# Antibody design against molybdopterin synthase

The target is the catalytic subunit of bacterial molybdopterin synthase.

Target sequence: MIAEITRAKIDGWRFDLRAHPQPQAGAEVVFTGVVRDTEGGRRIGALVYEHYEGMAQKELEKLALGAAERFGILDLRCVHRVGVIPVHEAAIVVLVRSKHRAEGFAAASWFMDRLKEVVPIWKTGSREA

Starting antibody Fv, with heavy chain (HC) and light chain (LC) each numbered sequentially: VH: EVQLQQSGPELVRPGASMKISCKASGYTLTNSFSNWVKQSHGKNLEWIGLIFLAKGGTSYNQKFKGKATLTVDKSSSTAYMELLSLTSEDSAVYYCARLYYNVNKGFRFVYWGQGTTLTVSS VL: QAVVTQESALTTSPGETVTLTCRSSTGAVTTSNYANWVQEKPDHLFTGLIGGTSNRLPGVPARFSGSLIGDKAALTITGAQTEDEAIYFCALDYSSTWVFGGGTKLTVL

Modelled complex:
């Protein structure tokens, strides 16, 4: 299980999937959270994210391990971007590897819900289009 | 400005649990953390933990894991600390404090509550 | 765990410059510890002074400044006033785990 927070662009992060092989996996579920062109009914050019360094990392790692325990998945990898994130760029990428698809989808959904509920990564503003 | 109003003083018996509230007025805080601090005799301050008000994630002083539980009610803008299995060592004044983050200014303890005196009588 | 150490007491006079220090048991204090300084006056009145090492909070008099001096965080009062008689606590962050110092009692005679 790996969780990372970065200010770097993460579009294409999933290109590293093959560098970490999982021969028992029959399913890979990838979720990409992308910045939309509207926020609160207004057009925007970017979202701004900040985080509590240290705490955010610890909470993400806890959720990744919790997903493995709860759903019996083989692997969960996550990269969350912080800073100024332009429209159409990825804010988060989550990869789940599992024997079968059902637990993979369940783990990805649960992880994202818990991340939004407890992890101290938050929006501080937006930039105009 | 934000004002922090804590619940009043409490007298409780050993073994009981109790919950201290900390209500903030007039804020929407995405980068704000409610912190809890214990002040014992001799002026010592011990940090108990914090809770991320926007989401509810927590961080605890290892010493207080299992003793303190932090929660937030976003609809009432109220943070809570529950103390479990009280003993005479838990008698102290407890403060809430709001920790704010700004990328240029860092983390800052901007507002403090008035304190809540807890007395655990035997 | 980390221990944060402050002078137990300091005495100064009105108009003098006094510096309070805040030491970490884990090594040099850096900006990543986000040093905070908090004033306690009678009736358990806590007021934030400095956060993020050097950032004066709104309404705090300009005579209060925060810095790093050597391997410590420091609170400097330039031109101390009688109303500055109080207890001053520093707090350091260790990746979301805060530690308060023991406090410095400042007497202004």
């Amino acid at each position: 299980m790996i969780a990372e927070i970065t200010r770097a662009k993460i579009d294409g992060w999933r290109f590293d999937l093959r560098a970490h092989p999982q021969p028992q996996a029959g399913a890979e579920v990838v979720f990409t959270g992308v910045v939309r062109d509207t926020e609160g009914g207004r057009r925007i050019g970017a979202l701004v994210y900040e985080h509590y360094e240290g705490m955010a990392q610890k909470e993400l790692e806890k959720l990744a391990l919790g997903a493995a325990e709860r759903f019996g998945i083989l692997d969960l990898r996550c990269v969350h971007r912080v800073g100024v994130i332009p429209v159409h760029e990825a804010a988060i990428v989550v990869l789940v590897r599992s024997k079968h698809r059902a637990e993979g989808f369940a783990a990805a959904s649960w992880f994202m819900d818990r991340l939004k509920e407890v992890v101290p990564i938050w929006k501080t503003g937006s930039r105009e289009a | 400005e934000v004002q922090l109003q804590q619940s009043g003083p409490e007298l409780v018996r050993p073994g009981a649990s109790m919950k201290i509230s900390c209500k903030a007025s007039g804020y929407t805080l995405t980068n704000s953390f409610s912190n809890w601090v214990k002040q014992s005799h001799g002026k010592n301050l011990e940090w108990i933990g914090l809770i991320f008000l926007a989401k509810g994630g927590t961080s605890y002083n290892q010493k207080f894991k299992g003793k303190a539980t932090l929660t937030v009610d976003k609809s009432s803008s109220t943070a809570y600390m529950e103390l479990l299995s009280l003993t005479s060592e838990d008698s102290a004044v407890y403060y809430c404090a709001r920790l704010y983050y700004n990328v240029n200014k860092g983390f800052r303890f901007v507002y403090w509550g008035q304190g809540t005196t807890l007395t655990v009588s035997s | 765990q980390a221990v944060v150490t402050q002078e137990s007491a300091l005495t100064t006079s009105p108009g003098e410059t006094v510096t309070l220090t805040c030491r970490s048991s884990t090594g040099a204090v850096t900006t990543s510890n986000y040093a905070n300084w908090v004033q306690e006056k009678p009736d358990h009145l806590f007021t934030g002074l400095i956060g993020g090492t050097s950032n004066r909070l709104p309404g705090v008099p300009a005579r209060f400044s925060g810095s790093l001096i050597g391997d410590k965080a420091a609170l400097t009062i330039t031109g101390a006033q009688t109303e500055d008689e109080a207890i001053y606590f520093c707090a350091l962050d260790y990746s979301s785990t805060w530690v308060f110092g023991g406090g410095t009692k400042l007497t202004v005679l």

Every structure and binding effect described here is computed, and none has been measured.

## The first HC loop

Do HC p.Thr30Ala and p.Phe33Trp together increase predicted binding, decrease it or leave it unchanged? They decrease it sharply, so the starting design remains the template, the best so far and the base for new edits. Thr30 has no steady contact, but Phe33 nestles against the target's Tyr52, Pro120 and Trp122. The edited antibody has no reliable modelled placement. Tryptophan may be too bulky here, though the pair cannot isolate that effect.

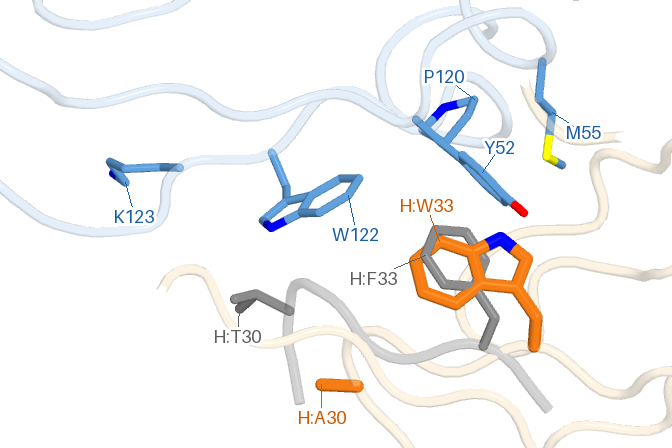
HC p.Phe33Trp and p.Thr30Ala near Tyr52, Met55, Pro120, Trp122 and Lys123, with old side chains gray, new ones orange and target residues blue. The close-ups each come from a single predicted structure, whose polar contacts are dashed; only those that persist from model to model count as bonds in the text.

## CDR-L3 and its HC neighbours

Is LC p.Ser95Gly likely to hurt the interaction? Yes, the prediction is that it does. Ser95, in CDR-L3, hydrogen-bonds through its backbone to the target's Lys58, and with glycine the complex becomes uncertain. Glycine still has the backbone atoms for that bond, so the cost may come from a floppier loop.

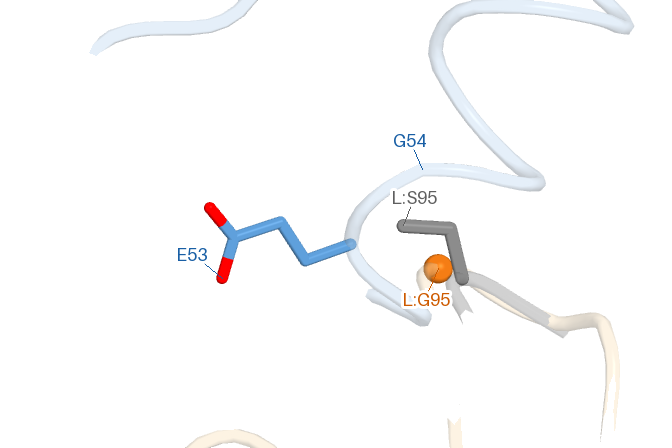
LC p.Ser95Gly beside target Glu53 and Gly54.

Is HC p.Arg108Asp combined with LC p.Ser95Gly an upgrade over the template? No, it is a large predicted downgrade. Again no dependable binding position emerges to retain Ser95's bond to target Lys58. The drop exceeds that of the glycine alone, suggesting that the charge reversal adds harm. Arg108 has no steady target contact, so it may instead support its own loop, CDR-H3.

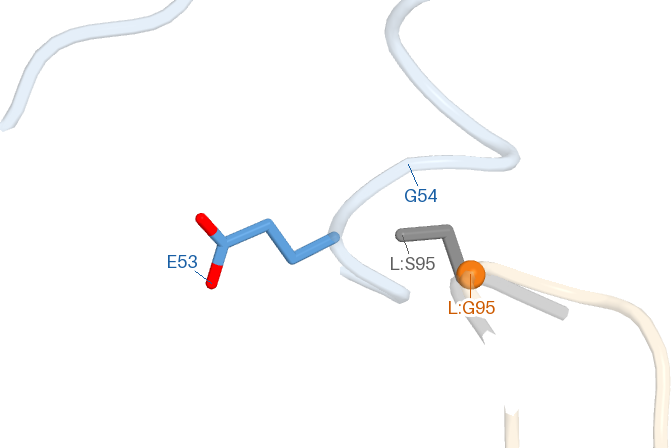
LC p.Ser95Gly near target Glu53 and Gly54, with the variant laid onto the earlier design's pose.

Does LC p.Ser96Gly weaken or strengthen the modelled association? It strengthens it, and this design becomes the template. Ser96 rests against the target's Tyr52 and Met55, which glycine only grazes, while neighbouring LC Ser95 gains contact with target Gly54. Removing a side chain plausibly lets the loop settle closer.

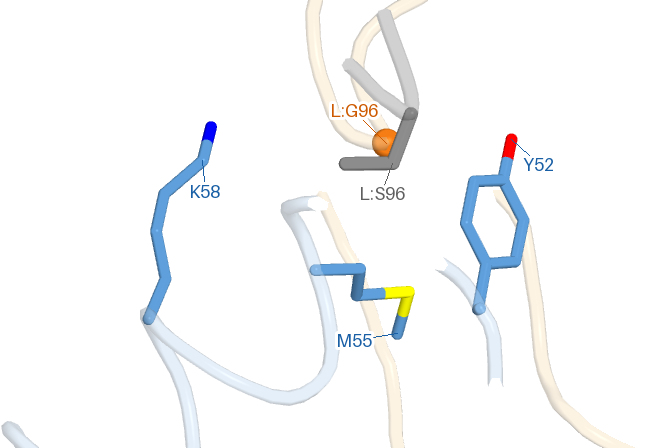
LC p.Ser96Gly with target Tyr52, Met55 and Lys58.

## CDR-H2 and the Tyr52 patch

Is the HC p.Lys55Arg design predicted to bind more strongly? No, it appears to bind far more weakly. Lys55, in CDR-H2, lies along target residues Lys116 to Val119 and hydrogen-bonds to the backbone of Val119 and Ile121. With arginine, no trustworthy complex emerges. The charge is the same, so the likely problem is shape: a broad, flat guanidinium group may not fit where lysine's compact amine meets the backbone.

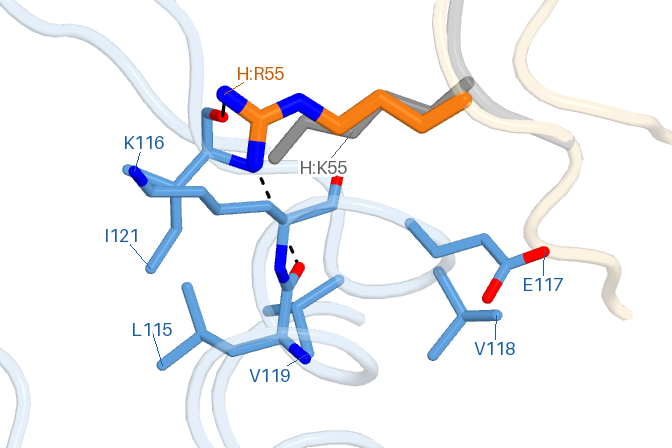
HC p.Lys55Arg with target Leu115, Lys116, Glu117, Val118, Val119 and Ile121.

Is the effect of HC p.Leu99Phe plus LC p.Ser95Thr on predicted affinity positive, negative or null? About null, and the template stays. Phe99, in CDR-H3, presses against the target's Tyr52, which leucine only brushes, but HC Leu50 loses its contact with that ring, perhaps an even trade. Thr95, small like serine, keeps both the contact with target Gly54 and the backbone bond to Lys58.

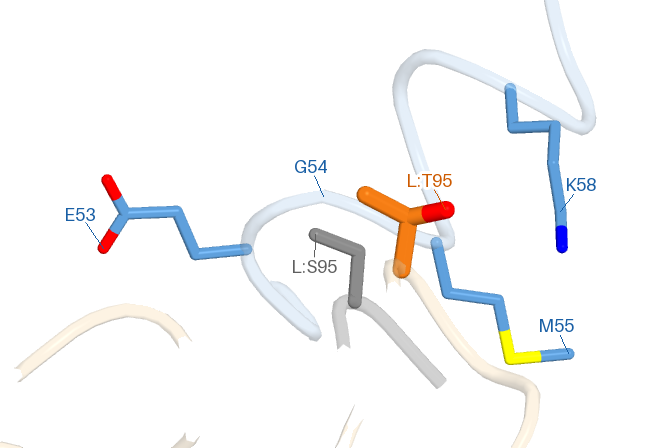
LC p.Ser95Thr with target Glu53, Gly54, Met55 and Lys58.

How would you classify predicted binding after HC p.Gly57Ala and p.Phe107Met: increased, decreased or unchanged? It is increased, and both edits enter the template. In CDR-H2, Gly57 only skims the target's Met55 and Val118, whereas alanine's methyl sits against Val118. In CDR-H3, methionine keeps phenylalanine's contact with target Tyr52. Added nonpolar contact or a more adaptable side chain could each help, and neither edit is tested alone.

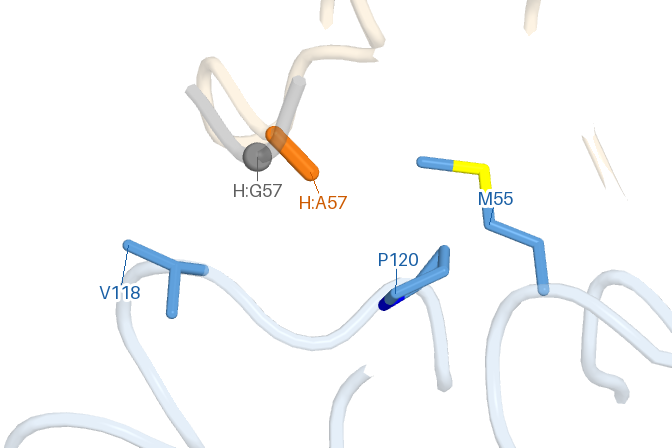
HC p.Gly57Ala with target Met55, Val118 and Pro120.

## Along CDR-L3

Would you expect LC p.Gly96Asn to hurt the interaction? Yes, it is predicted to hurt badly. Gly96 lightly touches the target's Tyr52 and Met55, and with asparagine the model cannot settle on a binding position. Glycine does best, serine less well and asparagine poorly, which suggests there is very little room here.

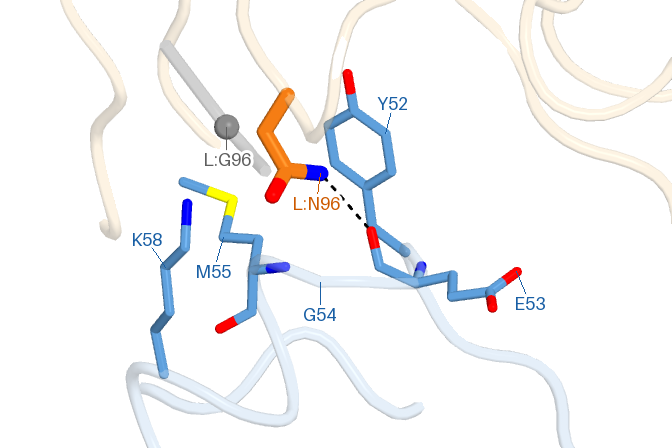
LC p.Gly96Asn with target Tyr52, Glu53, Gly54, Met55 and Lys58.

Is LC p.Thr97Ile an upgrade for predicted binding? No, it is a sideways move and is not kept. Threonine and isoleucine both make only glancing contact with the target's Lys58. Exchanging a hydroxyl for more hydrocarbon probably matters little with so little target surface to cover.

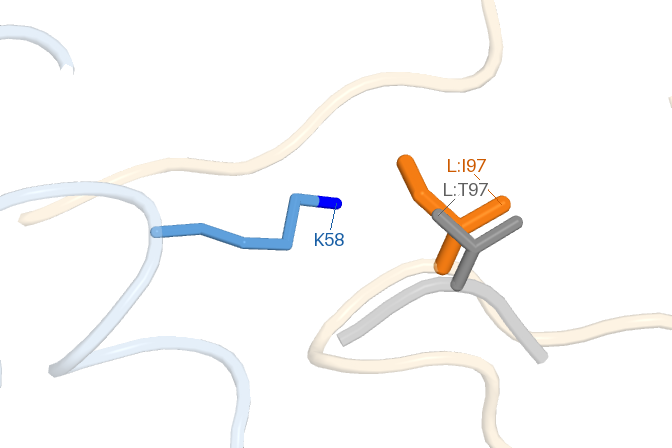
LC p.Thr97Ile beside target Lys58.

Does LC p.Tyr94Arg weaken or strengthen the computed association? It does neither to any clear degree, so Tyr94 stays. Both side chains are at the fringe of the target's Lys58, apparently too peripheral for the added positive charge to matter. Elsewhere, HC Leu50 loses contact with target Tyr52, at no evident cost.

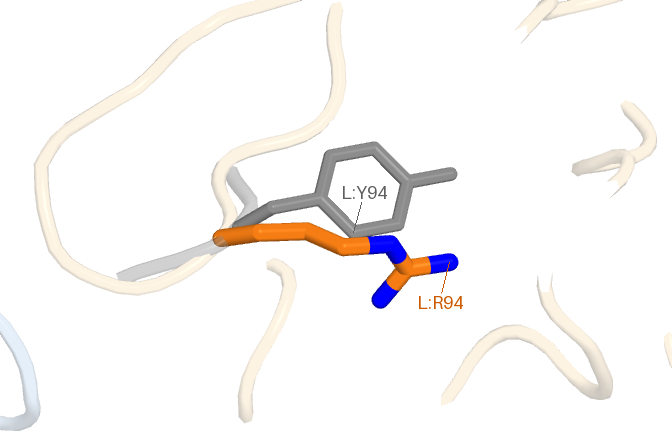
LC p.Tyr94Arg, with no target residue close enough to be drawn.

## Around Trp122 and Tyr52

Is the design with HC p.Asn31Ser and p.Leu99Tyr predicted to bind more strongly? No, it appears to bind more weakly. Serine, like asparagine, lies against the target's Trp122, and tyrosine, like leucine in this template, meets Tyr52. The contacts therefore do not explain the loss. A smaller residue at 31 or a poorly accommodated hydroxyl at 99 could be responsible.

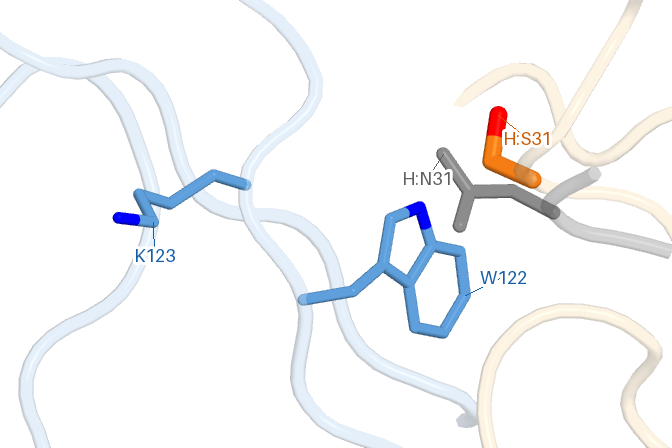
HC p.Asn31Ser with target Trp122 and Lys123.

Is the effect of HC p.Phe33Arg on modelled affinity positive, negative or null? Strongly negative. Phenylalanine sits among the rings of the target's Tyr52, Pro120 and Trp122, and the arginine design has no convincing placement. Burying a charge there is probably costly. Taken with the earlier tryptophan design, this suggests that both size and nonpolar character matter.

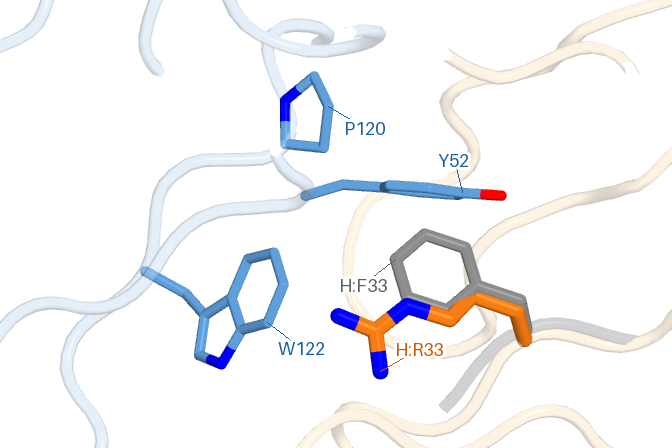
HC p.Phe33Arg with target Tyr52, Pro120 and Trp122.

Do HC p.Tyr101Ile and LC p.Tyr34Phe raise predicted binding, lower it or leave it alone? They raise it, and both join the template. In CDR-H3, Tyr101 touches the target's Glu50 and Trp122, whereas isoleucine spans Tyr52 and Trp122, a natural setting for a branched hydrocarbon. In CDR-L1, Phe34 gives up tyrosine's hydrogen bond to target Glu53 but stays against that residue. The pair improves despite the lost bond, though the credit cannot be divided.

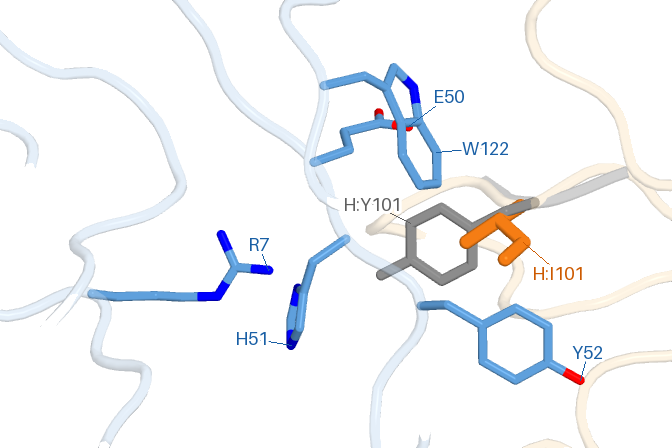
HC p.Tyr101Ile with target Arg7, Glu50, His51, Tyr52 and Trp122.

## The loops facing Met55

Could you tell me whether LC p.Ser95Tyr is likely to hurt the interaction? Yes, it likely does, according to the prediction. Tyrosine retains serine's contacts with the target's Gly54 and Lys58, including the backbone bond, so these offer no explanation. One reading of all the edits here is that the loop needs a small side chain, with glycine too flexible and tyrosine too bulky.

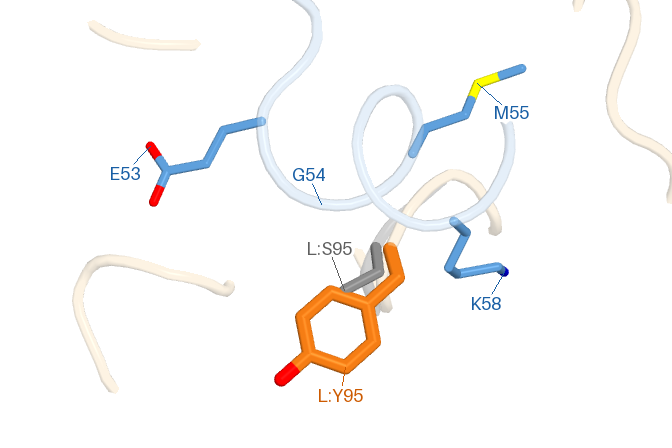
LC p.Ser95Tyr with target Glu53, Gly54, Met55 and Lys58.

Is HC p.Thr58His an upgrade over the template? Yes, it is a predicted upgrade and is carried forward. Histidine, like threonine, hardly reaches the target's Met55, but its CDR-H2 neighbours shift. HC Gly56 gains a backbone-to-backbone hydrogen bond with target Glu117, Ala57 meets Pro120, and Lys55 meets Val119. Meanwhile HC Phe52 leaves Pro120 and Lys55 leaves Lys116. The benefit seems indirect, through a reseating of the loop.

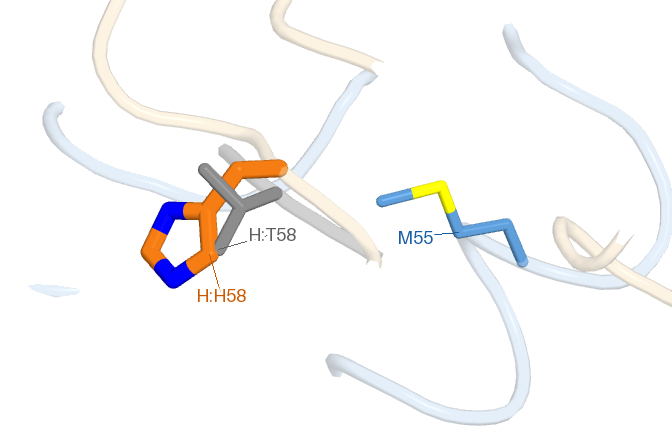
HC p.Thr58His beside target Met55.

## CDR-H3 and CDR-H1

Do HC p.Ile101Phe and p.Met107Phe weaken or strengthen the predicted association? They weaken it. Position 101 keeps the target's Trp122 but trades Tyr52 for Glu50, resembling the earlier tyrosine. Position 107 keeps Tyr52 but loses Glu53. HC Phe33 also loses contact with target Pro120, and LC Ser32 loses its hydrogen bond to Glu53. The rigid rings may disturb their neighbours, although neither can be blamed individually.

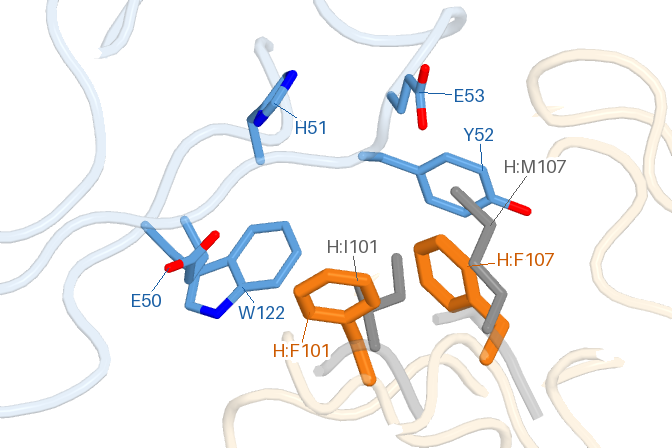
HC p.Ile101Phe and p.Met107Phe with target Glu50, His51, Tyr52, Glu53 and Trp122.

Is the HC p.Asn31Asp design predicted to bind more strongly? No, it appears comparable, and the template stays. Aspartate is nearly asparagine's shape and likewise leans on the target's Trp122, so the charge seems to matter little. A new contact between HC Val103 and target Arg7 brings no clear gain.

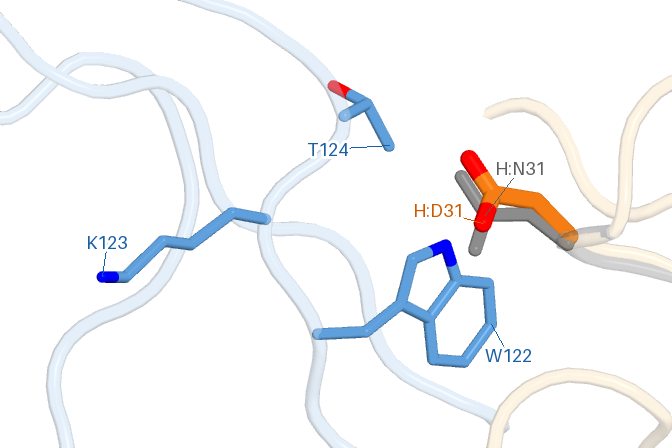
HC p.Asn31Asp with target Trp122, Lys123 and Thr124.

## What the target asks of a binder

The best design overall carries HC p.Gly57Ala, p.Thr58His, p.Tyr101Ile and p.Phe107Met with LC p.Tyr34Phe and p.Ser96Gly. It is predicted to bind far better than the starting antibody, and its interface is modelled with confidence.

Its sequence: VH: EVQLQQSGPELVRPGASMKISCKASGYTLTNSFSNWVKQSHGKNLEWIGLIFLAKGAHSYNQKFKGKATLTVDKSSSTAYMELLSLTSEDSAVYYCARLYINVNKGMRFVYWGQGTTLTVSS VL: QAVVTQESALTTSPGETVTLTCRSSTGAVTTSNFANWVQEKPDHLFTGLIGGTSNRLPGVPARFSGSLIGDKAALTITGAQTEDEAIYFCALDYSGTWVFGGGTKLTVL

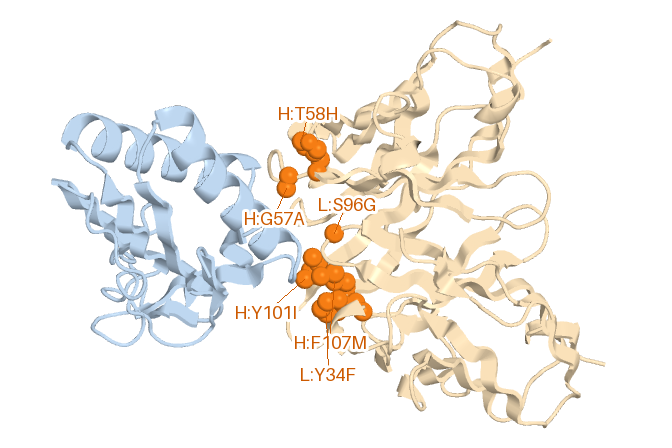
The whole final complex, with the target pale blue, the binder pale orange and side chains that differ from the start as orange spheres.

The predictions favor a close nonpolar fit around the target's Tyr52, Pro120 and Trp122. That means phenylalanine at HC 33, with the aliphatic Leu99, Ile101 and Met107 beside it, although evidence for those CDR-H3 residues comes only from paired edits. LC Asp93 and Trp98 hydrogen-bond to Tyr52, and HC Leu50 and Ser59 cover Met55, but none of these is tested by an edit.

Along target residues Glu117 to Ile121, the predictions favor lysine at HC 55 to bond with the backbone, supported by a loop carrying Ala57 and His58. Near target Gly54, Met55 and Lys58, they favor a small residue such as serine at LC 95 and glycine at LC 96. LC Ser32 and Phe34 meet target Glu53, while LC 94 and 97 seem tolerant and offer little gain.

They disfavor arginine at HC 33 or 55, glycine or tyrosine at LC 95, and asparagine at LC 96. Paired edits also counsel against tryptophan at HC 33, aspartate at HC 108, serine at HC 31 with tyrosine at 99, and phenylalanines at both HC 101 and 107. On this surface, the predictions favor a precise fit over added bulk.